Side-chain replacements in a minibinder against an Actinomycetota GAF domain-containing protein

The surface covered by the binder combined a helical stretch, an acidic strand and turn, and a loop bearing proline, isoleucine and leucine. It belonged to a GAF domain-containing protein from Actinomycetota, which the 63-residue minibinder faced with two helices. All structures here were generated by modelling, and all effects on binding were predicted from those models, not measured.

Target sequence: MTAVYRAPMRSRRDDIDPQASLDRALSVGVVGFGDAGFGERLARRVDRFADIEDGSFVWTRDADGLFWLGRIEGPYRRDDTDEAAAVDLVHVRPCRWLSEPILESDVPAAVLATYARGGRNFQQTHDPDVGPHTERVWDARSDQIS

Starting binder sequence: DEFDAELREALKRLEEFFLRYYEQRMAGKGLTPEEKEREKEKVFKRYFRHARRLIERMEREAQ

In silico complex, binder last:
Amino acid sequence: MTAVYRAPMRSRRDDIDPQASLDRALSVGVVGFGDAGFGERLARRVDRFADIEDGSFVWTRDADGLFWLGRIEGPYRRDDTDEAAAVDLVHVRPCRWLSEPILESDVPAAVLATYARGGRNFQQTHDPDVGPHTERVWDARSDQIS
Amino acid sequence: DEFDAELREALKRLEEFFLRYYEQRMAGKGLTPEEKEREKEKVFKRYFRHARRLIERMEREAQ
Repeated sequence: MTAVYRAPMRSRRDDIDPQASLDRALSVGVVGFGDAGFGERLARRVDRFADIEDGSFVWTRDADGLFWLGRIEGPYRRDDTDEAAAVDLVHVRPCRWLSEPILESDVPAAVLATYARGGRNFQQTHDPDVGPHTERVWDARSDQIS
Repeated sequence: DEFDAELREALKRLEEFFLRYYEQRMAGKGLTPEEKEREKEKVFKRYFRHARRLIERMEREAQ
């Protein structure tokens, strides 16, 4: 059962454009989160993020409300570049993003529900259908690419 | 030359996505003509923003 995560990639800093973090993630091929707003809990969140199994899926939602699907493909690192800091996206893992958004009708209901509730946390989505559904979406589109 | 072909193909897939997206947003709703026009404008604005972002990403990757 492949794990599925929500990855809002929205900094808790008010001066950062929410779309800017997402644009960097798609451009560079990463997924993650920033330093802001975690306090003492940051170290634990980084440890859990680093322990996520390669091949795990991530769903994100852009500023226009469109959903994107990616797959984690490498180890955790802290990105110390000025560009990463500018958008507060500094705790990252390599992530292969599909080249186009996913129609809402193809997005798992659990993913739609968690994004409808809001929040900025990177979290696992535990619904029993989300894994199989996400795999079907991925397989249908990744086969077309290769 | 191969970059141009890849960019055209990526833009074609994005256009196809937004066409389906537009069709789904128009279907199944009892929208007035004014609401349909407003929704159409939203979809085109989203399409153009995403097309620009795609071009910028691919140009950056090609450097």

Round 1. R46H replaced an arginine in the binder's second helix that rested against the target's Asp64. The change was computed to be strongly unfavorable and was dropped. The variant could not be placed on the target with confidence; possibly the short, rigid histidine could not lie along the surface as arginine had.

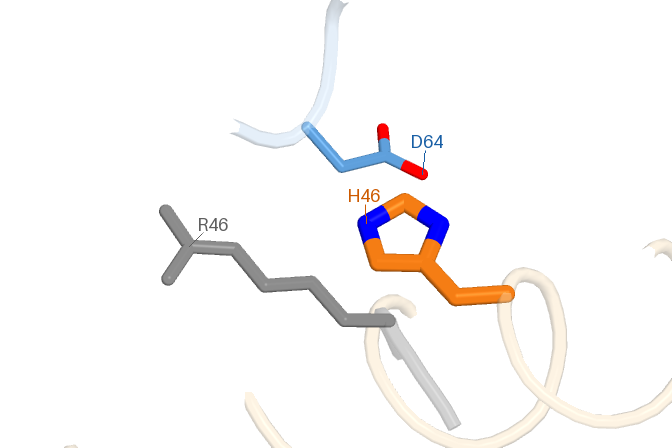
R46H beside the target's Asp64, with the old side chain gray, the new one orange and target residues blue, as in all close-ups. Only one of the repeated predictions is pictured each time, with dashes for its possible hydrogen bonds; the description keeps to bonds found in a majority of the models.

Round 2. R60L replaced an arginine, farther along the second helix, that hydrogen-bonded to the target's Ser27. Predicted affinity was essentially unchanged, and the starting design was kept. Leucine only grazed Ser27, which suggested that the lost hydrogen bond had contributed little.

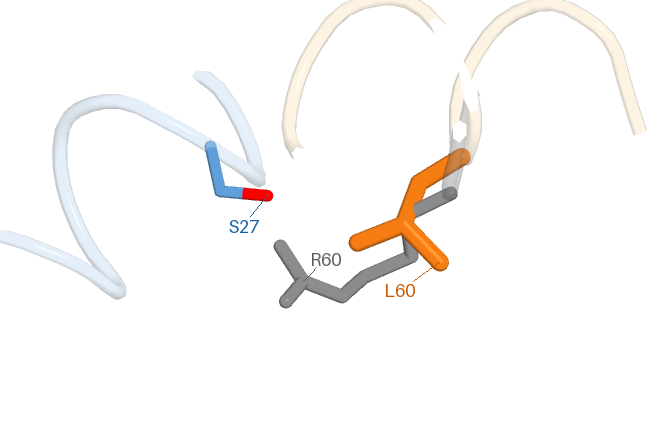
R60L and the target's Ser27.

Round 3. F17Y added a hydroxyl to a first-helix phenylalanine that lay against the target's Leu66, Pro101, Ile102 and Leu103. Predicted affinity fell sharply, and the replacement was discarded. No reliable pose emerged. A hydroxyl is costly to bury without a partner, and this nonpolar patch may have offered none.

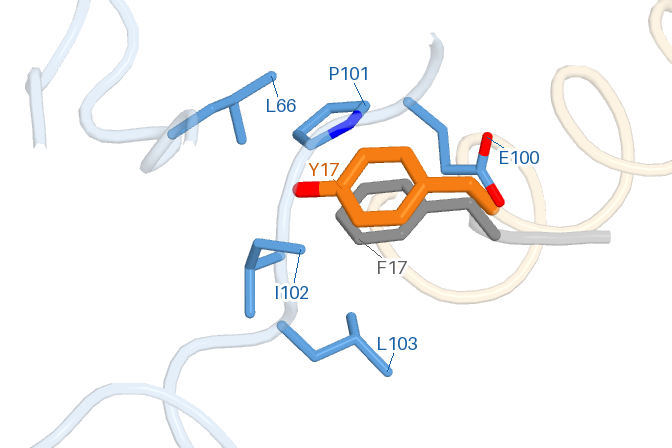
F17Y among the target's Leu66, Glu100, Pro101, Ile102 and Leu103.

Round 4. In the second helix, Arg53 touched the target's Gln19 and formed salt bridges with Asp23 and Asp64. Its replacement, R53Y, was predicted to weaken binding greatly and was not kept. The binding mode became uncertain, plausibly because neutral tyrosine could not pair with the acidic side chains.

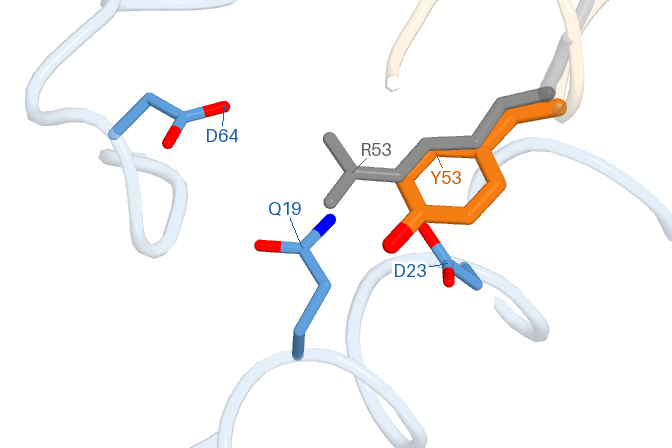
R53Y, laid onto the earlier design's pose, with the target's Gln19, Asp23 and Asp64.

Round 5. R49L exchanged another second-helix arginine, also salt-bridged to the target's Asp64, for leucine. Predicted affinity was much lower, so the arginine stayed. With no dependable pose to inspect, the simplest inference was that a hydrocarbon side chain could not substitute for the charge pair.

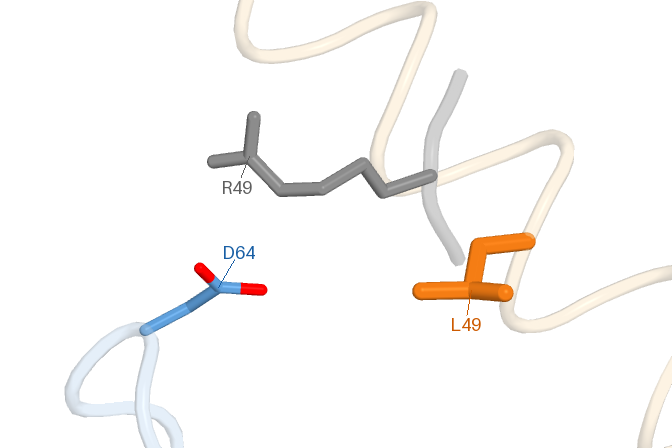
R49L and the target's Asp64.

Round 6. L14V shortened a first-helix leucine that only brushed the target's Pro101. This was predicted to diminish binding severely and was rejected. The variant had no confident placement, a result that so marginal a contact did not explain. Leucine may have supported the binder's own fold, and β-branched valine is less suited to helices.

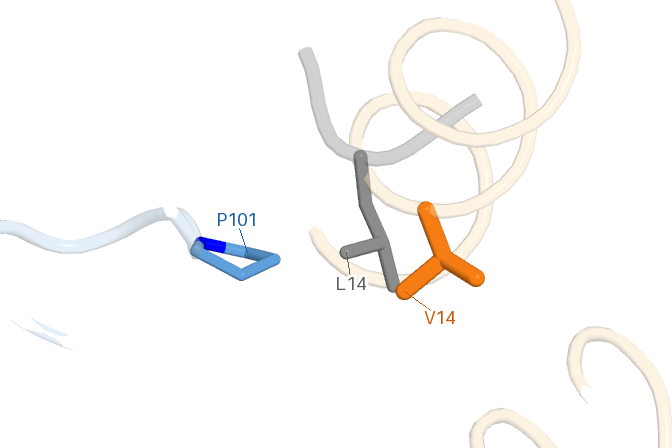
L14V near the target's Pro101.

Round 7. Gln24, in the first helix, leaned on the target's Leu103 and hydrogen-bonded to Ser105. Q24D left predicted affinity about where it had been and was not adopted. The shorter aspartate scarcely reached either residue, so these contacts appeared dispensable.

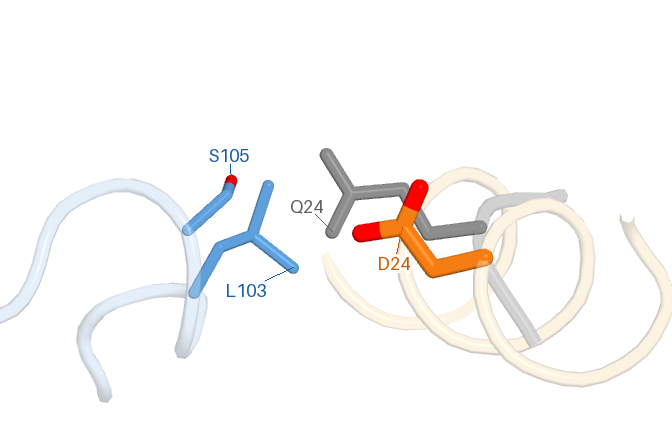
Q24D with the target's Leu103 and Ser105.

Round 8. L14E put an acidic side chain in place of the binder leucine at the fringe of the target's Pro101. It was computed to be highly unfavorable, and leucine remained. Again the pose was unresolved. Together with the valine result, this hinted that the position needed leucine's size and nonpolar character, perhaps for packing within the binder.

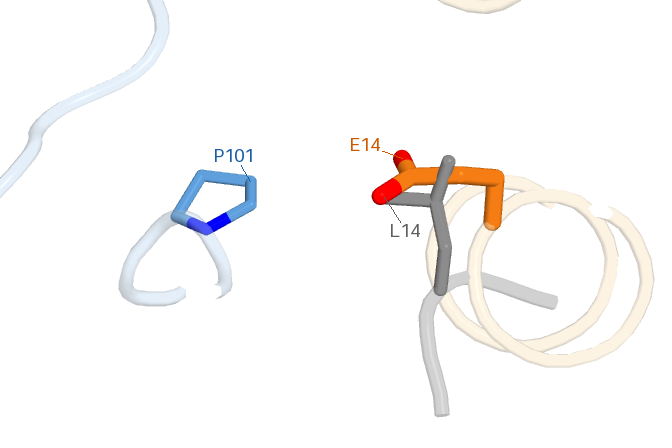
L14E near the target's Pro101.

Round 9. R46M substituted methionine for the binder arginine resting on the target's Asp64. Predicted affinity rose, and this became the best design so far. Met46 retained the Asp64 contact and also reached the target's Leu66, while the binder's Arg13 gained a hydrogen bond to the target's Ser99. Methionine probably kept the flexible reach of arginine, which histidine lacked, while offering Leu66 a nonpolar tip.

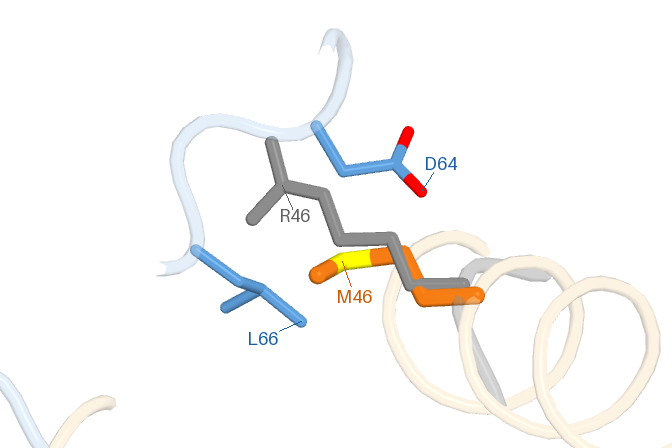
R46M with the target's Asp64 and Leu66.

Round 10. On the Met46 background, F18L replaced a first-helix phenylalanine that packed against the target's Leu66. Predicted affinity dropped steeply, and phenylalanine was retained. Leu18 made no persistent target contact. The binder's Arg53 newly touched the target's Leu26, but His50 lost its contacts with the target's Asp62 and Asp64, and Arg13 its bond to Ser99. The smaller side chain apparently fell short of Leu66 and let the interface shift.

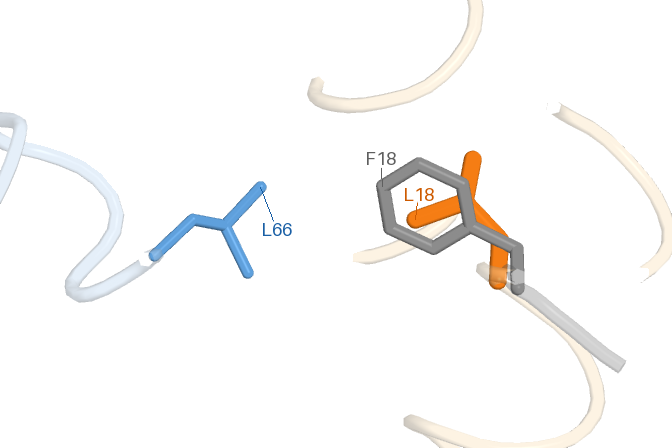
F18L and the target's Leu66.

Round 11. F17L placed leucine where the binder's ring met the target's Leu66, Pro101, Ile102 and Leu103. The replacement was predicted to weaken binding and was set aside. Leu17 held only Pro101 and Leu103. The binder's Arg57 gained contact with the target's Ser99, but the pairings of its Arg13, Gln24 and His50 with Ser99, Leu103 and Asp64, respectively, disappeared. Leucine seemed to suit the patch chemically better than tyrosine, yet to be too small to fill it.

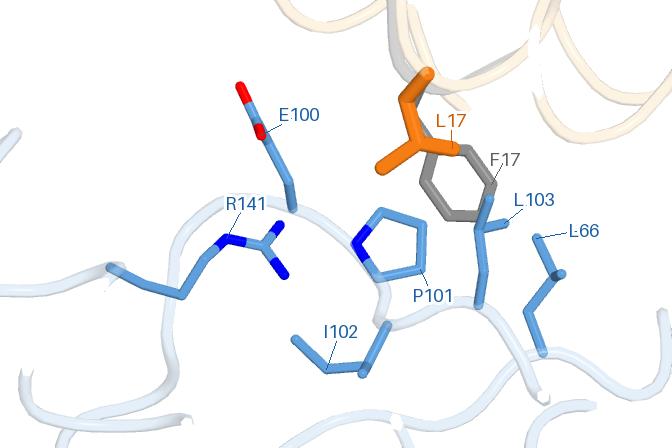
F17L with the target's Leu66, Pro101, Ile102, Leu103 and nearby residues.

Round 12. H50Y enlarged a second-helix histidine that hydrogen-bonded to the target's Asp62 and lay against Asp64, Leu66 and Trp68. The computed effect was neutral, and histidine stayed. Tyr50 preserved those contacts and added a hydrogen bond to Asp64, whereas the binder's Arg53 left the target's Gln19 and its Arg57 left Leu26. The gain and the losses may have cancelled.

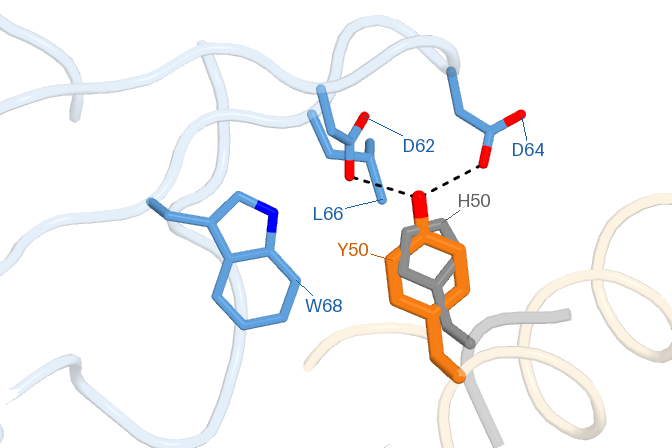
H50Y with the target's Asp62, Asp64, Leu66 and Trp68.

Round 13. F18Y hydroxylated the binder ring that sat on the target's Leu66. Predicted affinity was lower, and the change was not carried forward. Tyr18 still touched Leu66, and the binder's Leu14, Arg53 and Leu54 picked up the target's Glu100, Leu26 and Ser99, respectively. However, the binder's His50 lost Asp62, Asp64 and Leu66. Keeping the ring appeared less disruptive than leucine had been, but the hydroxyl may have displaced the histidine.

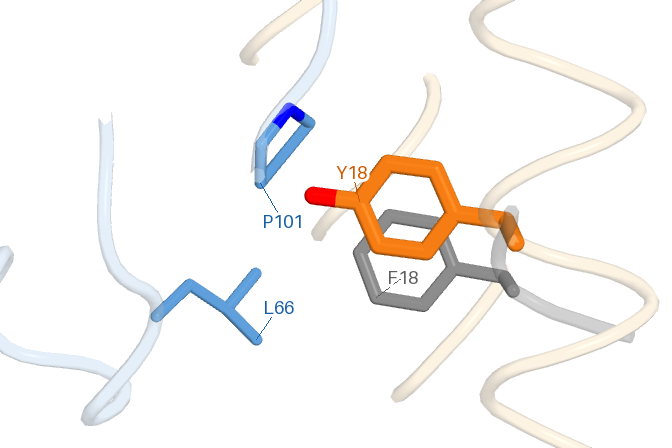
F18Y with the target's Leu66 and Pro101.

Round 14. E61Q removed the charge from a glutamate near the binder's C-terminus that barely met the target's Leu26 and Ser27. It was predicted to boost binding and joined Met46 in the best design so far. Gln61 hydrogen-bonded to the backbone of Ser27. The likely reason was that an amide can donate a hydrogen bond to a backbone carbonyl, which a charged carboxylate cannot.

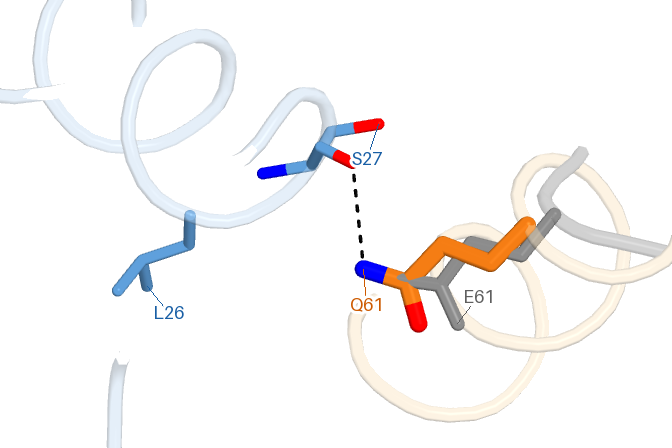
E61Q with the target's Leu26 and Ser27.

Round 15. In the design carrying Met46 and Gln61, R20K replaced a first-helix arginine lying against the target's Leu103. Predicted affinity hardly moved, and arginine was kept. Lysine made the same contact, presumably because both residues have a long aliphatic stem. A salt bridge between the binder's Arg53 and the target's Asp23 reappeared without evident benefit.

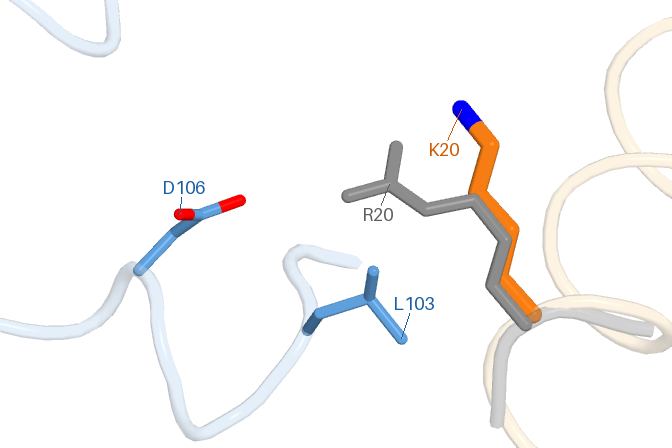
R20K with the target's Leu103 and Asp106.

Round 16. F17R introduced a positive charge where the binder's phenylalanine contacted the target's Leu66, Pro101, Ile102 and Leu103. This was predicted to diminish binding drastically and was abandoned. As with tyrosine, no trustworthy pose was obtained, consistent with a patch that tolerated polar groups poorly.

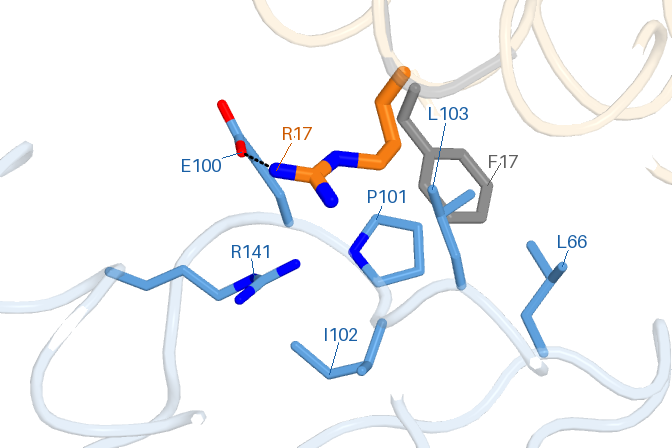
F17R with the target's Leu66, Pro101, Ile102, Leu103 and nearby residues.

Round 17. H50Y was applied with Gln61 now present; here the binder's histidine hydrogen-bonded to the target's Asp62 and touched Asp64 and Leu66. Predicted affinity stayed level, and the best design so far stood. Tyr50 added a hydrogen bond to Asp64 and contacts with the target's Trp68 and Pro101, and the binder's Arg57 bonded to the backbone of the target's Ser99. Meanwhile the binder's Arg53 lost Gln19 and its salt bridge to Asp64, so the larger ring again seemed to gain at a neighbor's expense.

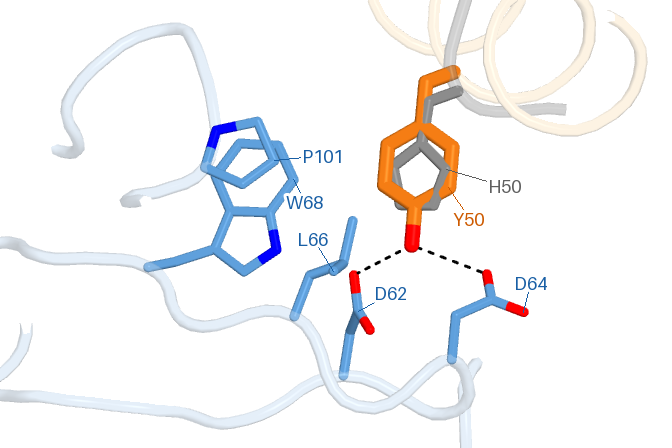
H50Y with the target's Asp62, Asp64, Leu66, Trp68 and Pro101.

Round 18. M46H replaced the binder methionine that spanned the target's Asp64 and Leu66. Predicted affinity fell a long way, and methionine remained. His46 touched Asp64 alone. Since arginine had also lacked the Leu66 contact yet fared much better than histidine in round 1, the ring's shape was probably a liability in itself.

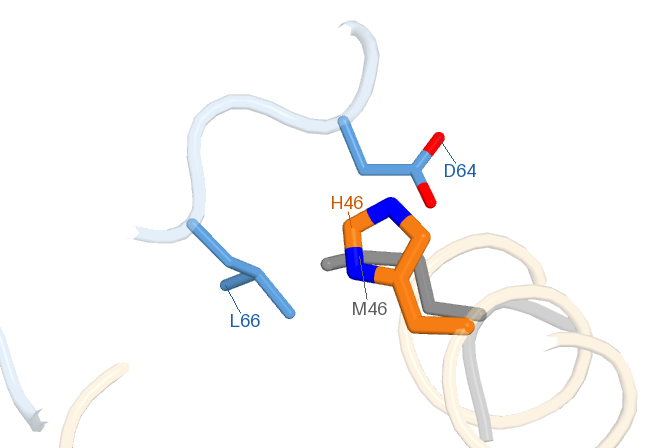
M46H with the target's Asp64 and Leu66.

Round 19. R60F put phenylalanine in place of the binder arginine that hydrogen-bonded to the target's Ser27. Predicted affinity was higher, and the replacement was kept. Phe60 packed against both Ser27 and Val28 of the target. The broad ring probably covered surface that leucine, neutral in the earlier background of round 2, had barely reached.

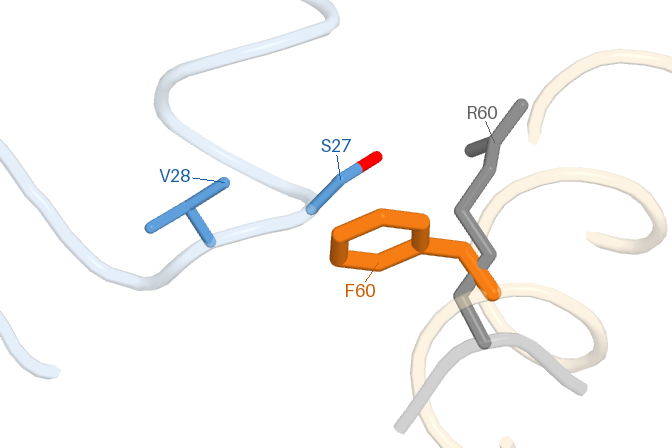
R60F with the target's Ser27 and Val28.

The best design overall combined R46M, E61Q and R60F. Its predicted affinity was much higher than that of the starting design, and its interface was modelled with confidence.

Final binder sequence: DEFDAELREALKRLEEFFLRYYEQRMAGKGLTPEEKEREKEKVFKMYFRHARRLIERMEFQAQ

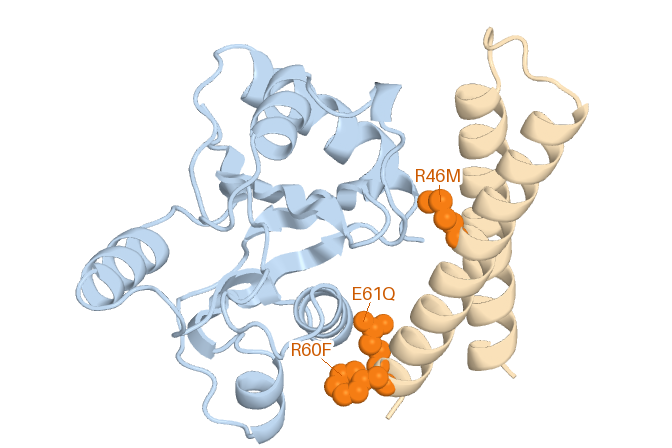
The whole final complex, with the target pale blue, the binder pale orange and the side chains that differ from the start as orange spheres.

On the target's nonpolar patch of Leu66, Pro101, Ile102 and Leu103, the predictions favored phenylalanine at binder positions 17 and 18. Smaller or more polar side chains were computed to be unfavorable there, even tyrosine. Leucine was preferred to valine or glutamate at position 14, despite its minimal target contact.

Around the target's Asp62 and Asp64, the predictions favored keeping the binder's Arg49 and Arg53 as salt-bridge partners, with a hydrogen-bonding ring, histidine or tyrosine, at position 50. Binder position 46, which bordered both Asp64 and Leu66, did best with flexible, nonpolar methionine and poorly with histidine.

At the target's Leu26, Ser27 and Val28, the predictions favored an aromatic ring at binder position 60 and a neutral amide at position 61 to bond to the backbone. Binder positions 20 and 24 tolerated the replacements tried. Overall, the models favored adding packing and backbone hydrogen bonds at the edges of the site, while avoiding polar groups on the nonpolar patch and the loss of the salt bridges to Asp64.